Side-chain replacements in a nanobody designed against a bacterial winged helix-turn-helix protein

The starting design was a 123-residue nanobody (VHH), modelled lying across the helices and loops of a bacterial winged helix-turn-helix domain-containing protein. All structures and binding outcomes here were computed, not measured.

Target sequence: MKKTDFIVQDLLSKIYQGAYNLNKLPNQRKLASSYKVSRFTIQKAIADLVDMGIISTIQGSGIFINKKALKIH

Starting nanobody: QVQLVETGGGLVQAGGSLRLSCAASGSTSSIPFMGWFRQAPGKEREFVATIRLSSGRTYYADSVKGRFTISRDNGKNMVYLQMHSLKPEDTAIYYCAAFAGSARRGDRLGPYWGQGTQVTVSS

In silico complex, binder last:
């Protein structure tokens, strides 16, 4: 079982269901705790979502959902 | 660039079944995930299901578990959504999405979307 794939798929589902206020994800430490995985595993999942254009990381500010990625057209 | 074409939508009675298809064409060699989303009138887009193309690992929204099955055709970048036990609440435009990976550095526009196919479930 690839834990990274599950985390990416679970985060995608939550993002598109509107689960995150202010379009901001919990920081990587909190995500690692919530998913009960290493910080490294979360970093890999976050990198995948960044590469897909779904989220952006901003040093010192956090992890943000790209609103343009939520538009269908 | 990736083009997505959905087919298989239509009108069906409650309790019925439909199978949606999504064909991906263009620069398709590095698509890690594909999926289905839906949007009913006056509501926000809702996640339905995703699949990892390399492994076939699936993930479903709770509202469709046990009723919908996402699947792939490994050699053809085709994804399907088999829908059973349809309810009026499943009425929506269904969109196919393709989530491109980092190997395609020249295009980071986020996910690619199809035009959508209408599913209408009558009571």
């Amino acid at each position: 079982m690839k834990k990274t794939d599950f985390i990416v798929q679970d985060l995608l589902s939550k993002i598109y269901q509107g689960a995150y206020n202010l379009n901001k994800l919990p920081n990587q430490r909190k995500l690692a705790s919530s998913y009960k995985v290493s910080r490294f595993t979360i970093q890999k999942a976050i990198a995948d979502l960044v590469d897909m254009g779904i989220i952006s990381t901003i040093q010192g500010s956090g992890i943000f959902i790209n609103k343009k990625a939520l538009k269908i057209h | 660039q990736v083009q997505l074409v959905e087919t298989g939508g239509g009108l069906v009675q409650a309790g019925g079944s439909l199978r949606l298809s999504c064909a991906a064409s263009g620069s398709t060699s590095s698509i890690p995930f594909m999926g289905w989303f839906r949007q009913a009138p006056g509501k926000e887009r809702e996640f339905v299901a995703t699949i990892r193309l390399s492994s076939g690992r699936t993930y479903y929204a709770d509202s469709v578990k046990g009723r919908f099955t996402i699947s792939r055709d490994n050699g053809k970048n085709m994804v399907y959504l088999q829908m059973h036990s349809l309810k009026p609440e499943d009425t929506a435009i269904y969109y196919c999405a393709a989530f491109a990976g980092s190997a395609r550095r020249g295009d980071r526009l986020g996910p690619y979307w199809g035009q959508g196919t209408q599913v209408t479930v009558s009571s």

Numbering is sequential along each chain, and residues belong to the nanobody unless assigned to the target. CDR2 met the target's N-terminal helix: Arg52 and Arg57 formed salt bridges with target Asp5, while Thr50 and Tyr59 hydrogen-bonded to target Gln9 and Asp10, respectively. Phe33 of CDR1 and Phe99 of CDR3 covered a hydrophobic patch around target Met52. In the framework, Phe37 and Trp113 met target Tyr16, and Arg45, Tyr95 and Trp113 surrounded target Ile72. Each variant was made from, and compared with, the best design so far, called the incumbent.

(1) Replacing Pro111 with Ile in CDR3 was predicted to worsen binding. The proline had rested against target Ala69, and the variant could not be placed reliably on the target. Isoleucine is bulkier and lacks proline's backbone restraint, either of which may have unsettled the loop. Pro111 was kept.

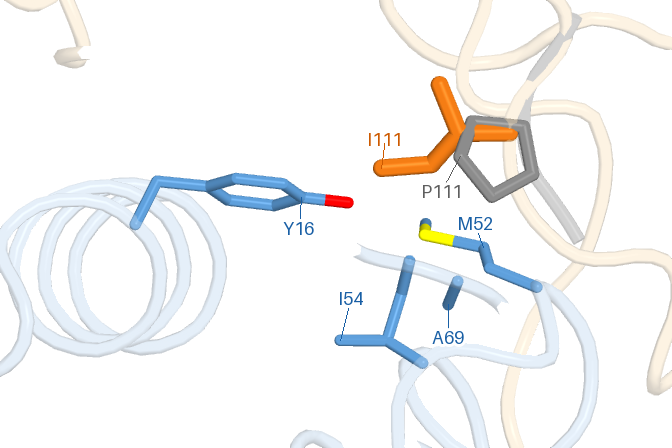
Pro111 to Ile, laid onto the earlier pose near target Tyr16, Met52, Ile54 and Ala69, with the old side chain gray, the new one orange and target residues blue. Here and below, any dashes link polar atoms that lie close in one sampled model; only those that persist from model to model count as bonds in the text.

(2) With Tyr59 changed to His in CDR2, computed binding went up. Histidine gave up tyrosine's contact with target Phe6, stayed against target Gln9 and Asp10, kept the hydrogen bond to Asp10 and added one to target Ser13. Arg45 also reached target Tyr16 and Leu70. The smaller ring, able to donate and accept hydrogen bonds, probably suited this polar helix face. The variant became the incumbent.

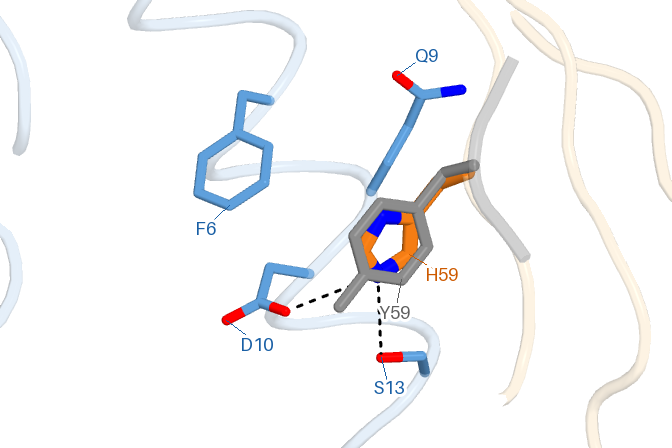
Tyr59 to His beside target Phe6, Gln9, Asp10 and Ser13.

(3) Phe99 to Tyr, in CDR3, was strongly disfavored by the calculation. Phenylalanine had nestled among target Leu12, Tyr16, Met52 and Ile54, whereas the variant found no dependable binding position. The added hydroxyl may have been hard to accommodate in such hydrophobic surroundings. The replacement was dropped.

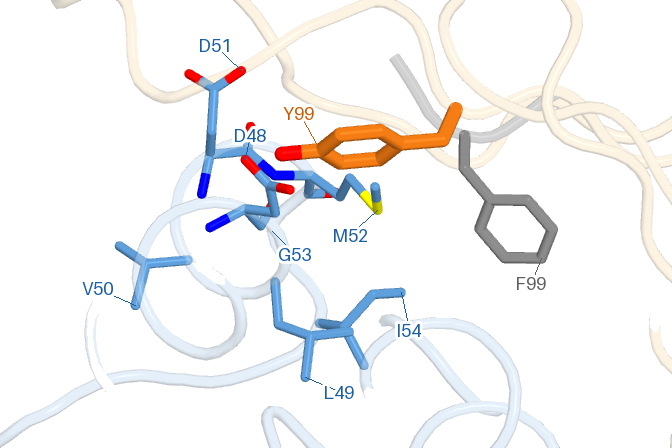
Phe99 to Tyr, laid onto the earlier pose, with target Asp48 through Ile54.

(4) Changing Gly110 to Glu in CDR3 was expected to reduce affinity. Glycine had only grazed target Met52, Gly53 and Ala69. Glutamate lay against target Lys68, but without a salt bridge, and the nanobody shifted: Phe33 left target Val8 and Gln9 for Asp48 and Asp51, and Pro32 lost target Met52. The loop may have needed glycine's small size or backbone freedom. The incumbent was unchanged.

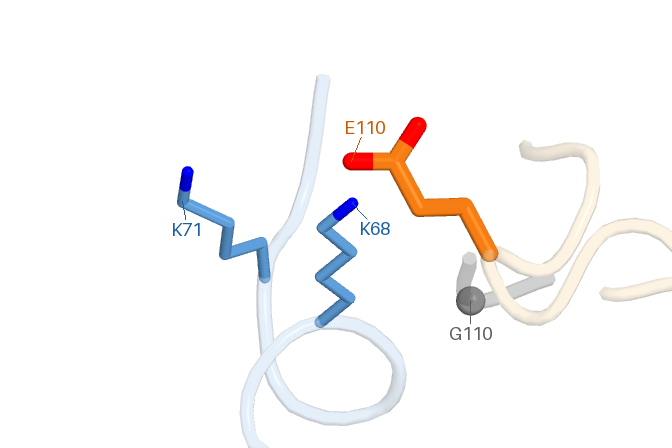
Gly110 to Glu near target Lys68 and Lys71, with the earlier nanobody laid onto the new pose.

(5) Computed binding fell sharply when Arg52 of CDR2 was replaced with Glu. Arginine had formed a salt bridge with target Asp5, and without it no convincing complex emerged. The charge reversal presumably exchanged attraction for repulsion at an acidic part of the target. Arg52 stayed.

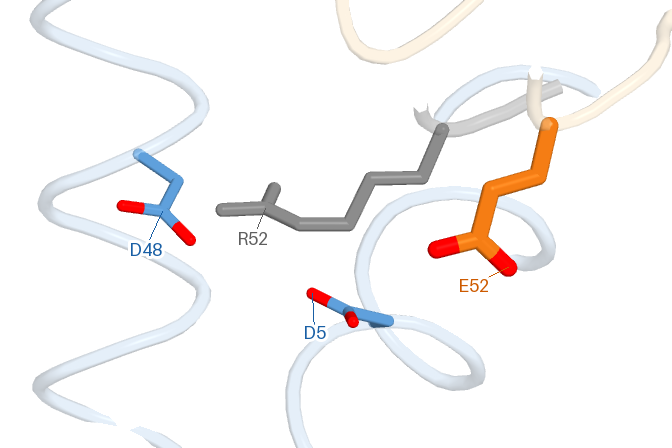
Arg52 to Glu with target Asp5 and Asp48.

(6) The variant carrying Asp107 to Tyr in CDR3 was predicted to bind better. Neither residue touched the target consistently, and elsewhere Pro32 lost target Met52 and Pro111 lost target Ala69. These contacts did not explain the gain, although a change in loop shape or overall charge was possible. Tyr107 joined His59 in the new incumbent.

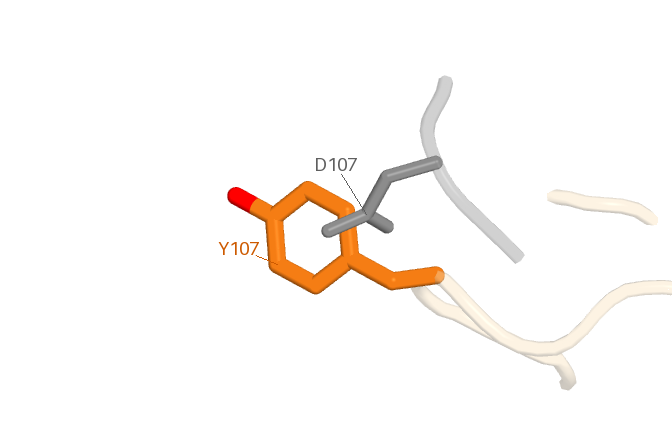
Asp107 to Tyr, with no target residue close enough to be drawn.

(7) Ser102 to Pro, also in CDR3, was expected to reduce affinity greatly. Serine had hydrogen-bonded to target Asp51 through both its side chain and its backbone. Proline, which has neither a hydroxyl nor an amide hydrogen, made no lasting contact, and the backbone hydrogen bond from Gly110 to target Gly53 also disappeared. Contacts gained by Pro32 and Pro111 apparently could not compensate. Ser102 was retained.

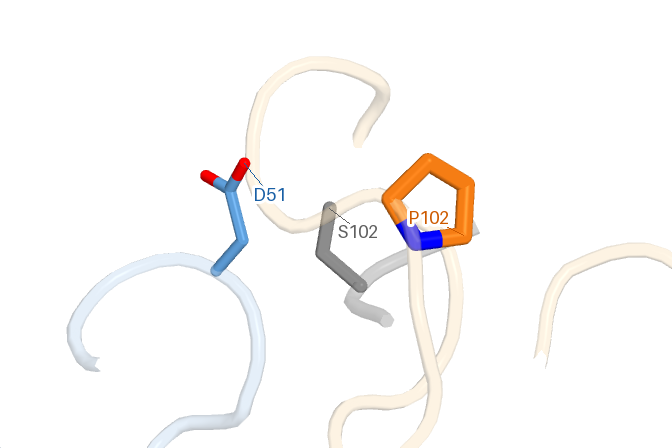
Ser102 to Pro beside target Asp51.

(8) The calculation heavily disfavored Thr50 to Ser in CDR2. Serine preserved the hydrogen bond to target Gln9, while Phe47 lost target Gln17 and Pro32 regained target Met52. Such modest changes did not account for so large an effect. Threonine's methyl group may have helped to support neighboring side chains. The variant was set aside.

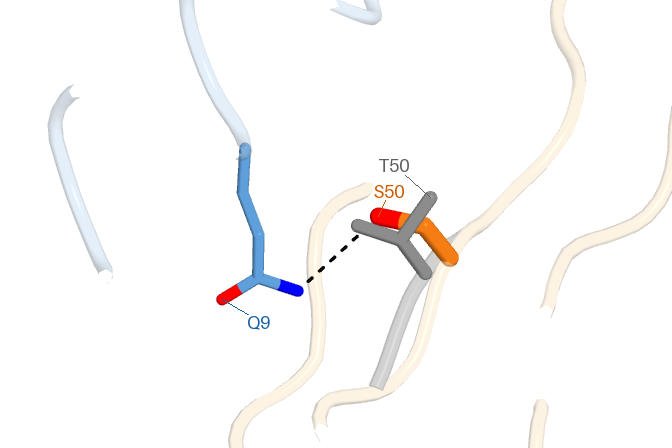
Thr50 to Ser beside target Gln9.

(9) With Thr50 replaced by Leu, computed binding dropped steeply. Leucine could not hydrogen-bond to target Gln9 and instead met target Met52 in a shifted pose. Arg52 gained a salt bridge with target Asp48 and Arg57 with target Asp5, but Phe33 left target Val8 and Gln9. Together with the serine result, this suggested that threonine's branched shape mattered alongside its hydroxyl. Thr50 remained.

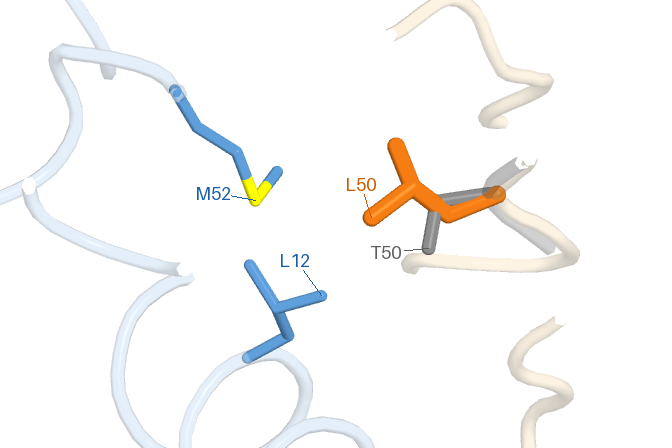
Thr50 to Leu near target Leu12 and Met52, with the earlier nanobody laid onto the new pose.

(10) Returning His59 to Tyr in CDR2 gave a variant predicted to bind much worse. Histidine had lain against target Gln9 and hydrogen-bonded to target Asp10. Tyrosine lost that bond and settled against target Asp5, Val8 and Gln9, as the nanobody shifted much as in variant 9. Histidine had thus been preferred in both backgrounds, plausibly for its more compact polar ring, and it was kept.

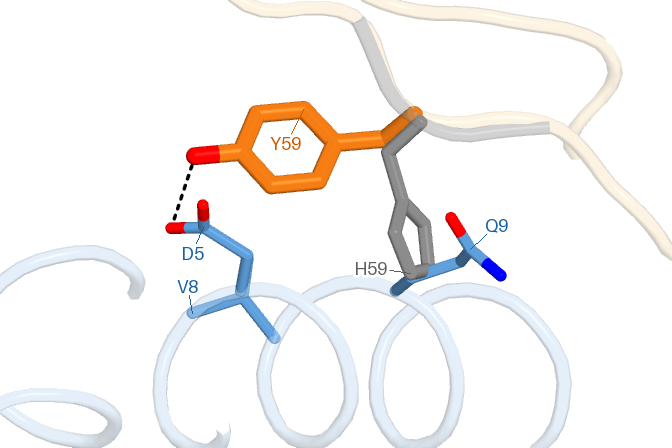
His59 to Tyr near target Asp5, Val8 and Gln9, with the earlier nanobody laid onto the new pose.

(11) Ser55 to Thr, in CDR2, left computed binding essentially unchanged. Neither side chain engaged the target steadily, so the extra methyl group probably had little to act on. Arg105 gained contact with target Gly53 and Leu109 with target Asn66, to no evident benefit. The incumbent stood.

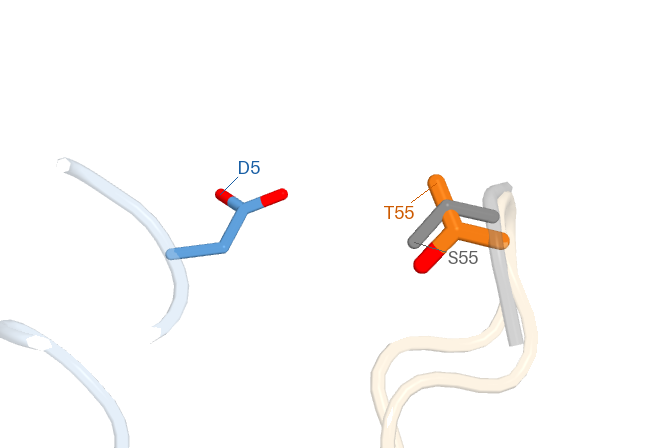
Ser55 to Thr with target Asp5.

(12) Phe99 to Leu and Arg104 to Val, made together in CDR3, were expected to enhance affinity. Of phenylalanine's partners, target Leu12, Tyr16, Met52 and Ile54, leucine kept only Met52. Position 104 had no persistent contact before or after. The pose shifted, with Phe33 leaving target Val8 and Gln9 and reaching target Asp48, and Phe47 gaining target Gln9 and Leu12. A smaller, still nonpolar residue at 99 may have eased this seating, but neither replacement was tested alone, and similar shifts had accompanied poorer predictions. Both were carried into the new incumbent.

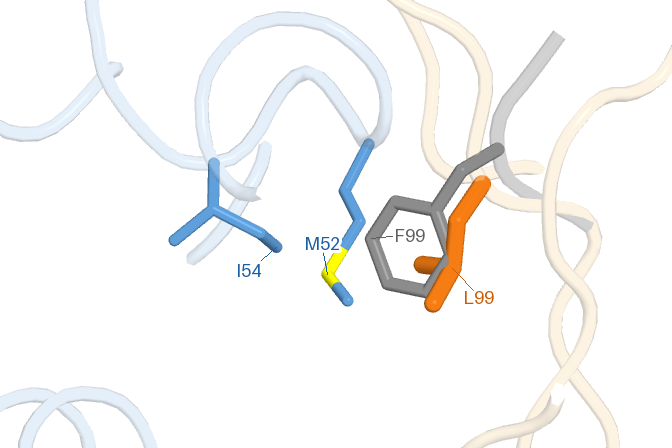
Phe99 to Leu near target Met52 and Ile54, with the earlier nanobody laid onto the new pose.

(13) Computed binding went far down with Gly110 changed to Arg in CDR3. Glycine had brushed target Gly53 and Lys68. Arginine found no stable partner, and the nanobody adopted a different pose. Since glutamate had also been disfavored here, side-chain bulk or lost backbone freedom seemed a likelier cause than the sign of the charge. Gly110 was kept.

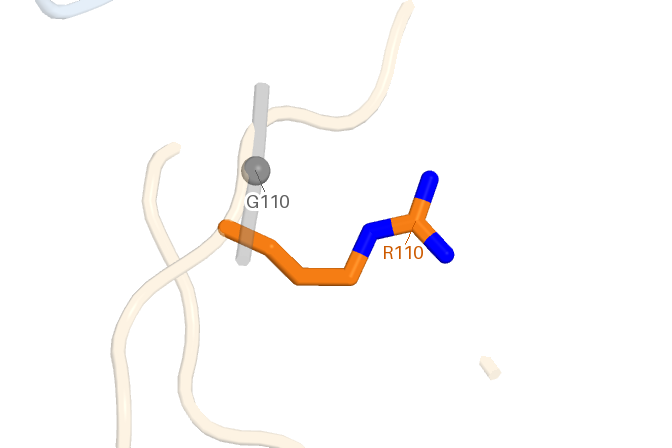
Gly110 to Arg, with the earlier nanobody laid onto the new pose and no target residue close enough to be drawn.

(14) Replacing Gly101 with Ser in CDR3 made no appreciable difference to predicted affinity. The backbone hydrogen bond to target Asp51 survived, as it required no particular side chain, and serine added contact with that residue. This may have been offset by Arg52 losing its salt bridge to target Asp51 and Leu109 losing its hold on target Asn66 and Lys68. The replacement was not adopted.

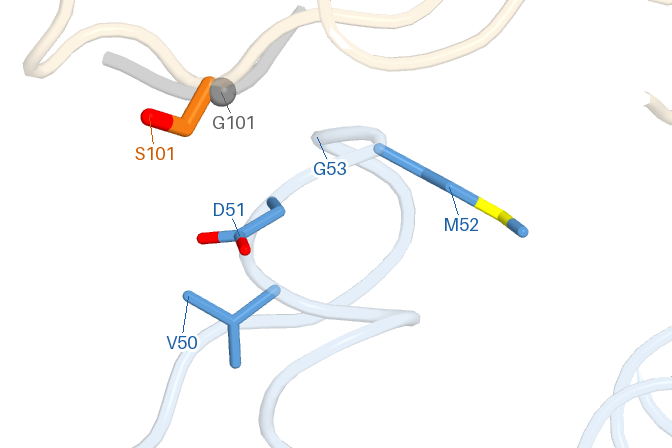
Gly101 to Ser beside target Val50, Asp51, Met52 and Gly53.

(15) Arg52 to Trp, in CDR2, was predicted to bind far worse. In the incumbent, arginine formed salt bridges with target Asp48 and Asp51, which a bulky neutral ring could not reproduce, and no trustworthy pose was obtained. As with glutamate, loss of the positive charge was the likely cause. Arg52 was retained.

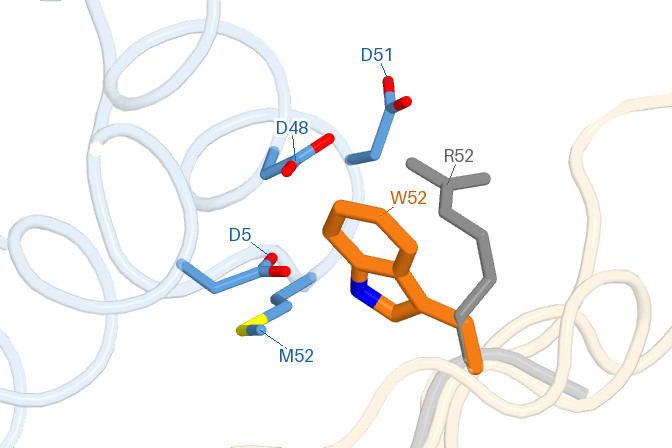
Arg52 to Trp, laid onto the earlier pose, with target Asp5, Asp48, Asp51 and Met52.

(16) For Pro111 to Tyr in CDR3, the calculation indicated a large reduction in affinity. Proline had again been resting on target Ala69, and the variant had no well-defined position on the target. Like isoleucine, tyrosine added bulk and removed the backbone restraint, suggesting that the loop depended on proline's compact ring. The incumbent was unchanged.

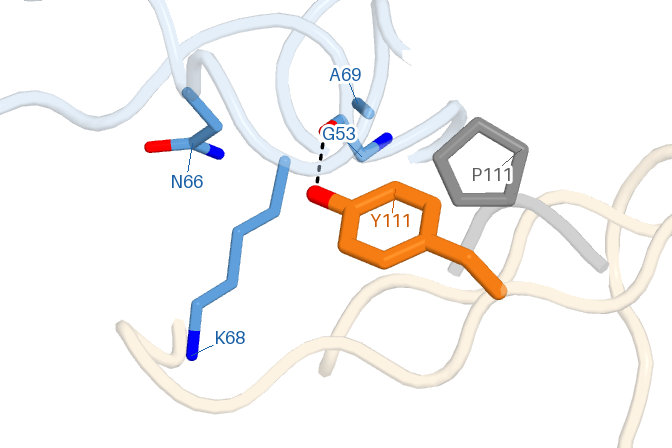
Pro111 to Tyr with target Gly53, Asn66, Lys68 and Ala69.

The best design overall was variant 12, carrying Tyr59 to His, Phe99 to Leu, Arg104 to Val and Asp107 to Tyr. It was predicted to bind far better than the start, and its interface was modelled with confidence.

Final nanobody: QVQLVETGGGLVQAGGSLRLSCAASGSTSSIPFMGWFRQAPGKEREFVATIRLSSGRTHYADSVKGRFTISRDNGKNMVYLQMHSLKPEDTAIYYCAALAGSAVRGYRLGPYWGQGTQVTVSS

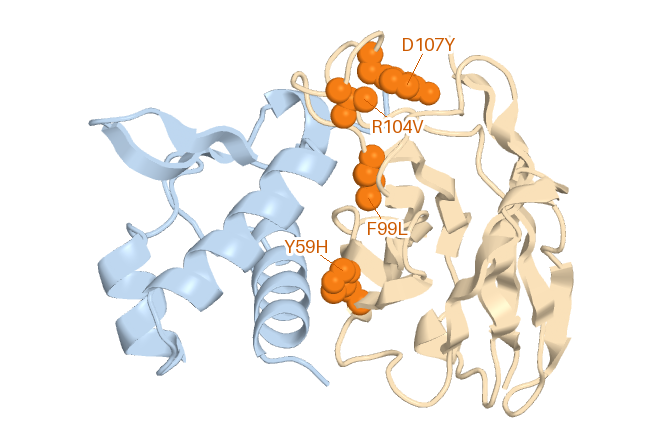
The whole final complex, with the target pale blue, the nanobody pale orange and side chains that differ from the start shown as orange spheres.

Against this target, the predictions favored positive charge facing the acidic helix surfaces: Arg52 at target Asp48 and Asp51, with Arg57 at target Asp5. They preferred a compact polar histidine at 59, finally hydrogen-bonded to target Asp5, and threonine at 50. Target Met52 was covered by nonpolar Phe33 and Leu99, while the backbones of Ala100 and Gly101 bonded to target Met52 and Asp51. The framework, which was never varied, supplied Phe37 and Phe47 around target Tyr16, and Arg45, Tyr95 and Trp113 around target Ile72. Tyr107 was favored without steady contact, and Val104 only in company with Leu99. The predictions argued against losing the positive charge at 52, tyrosine at 59 or 99, serine or leucine at 50, proline at 102, and larger residues in place of Gly110 or Pro111.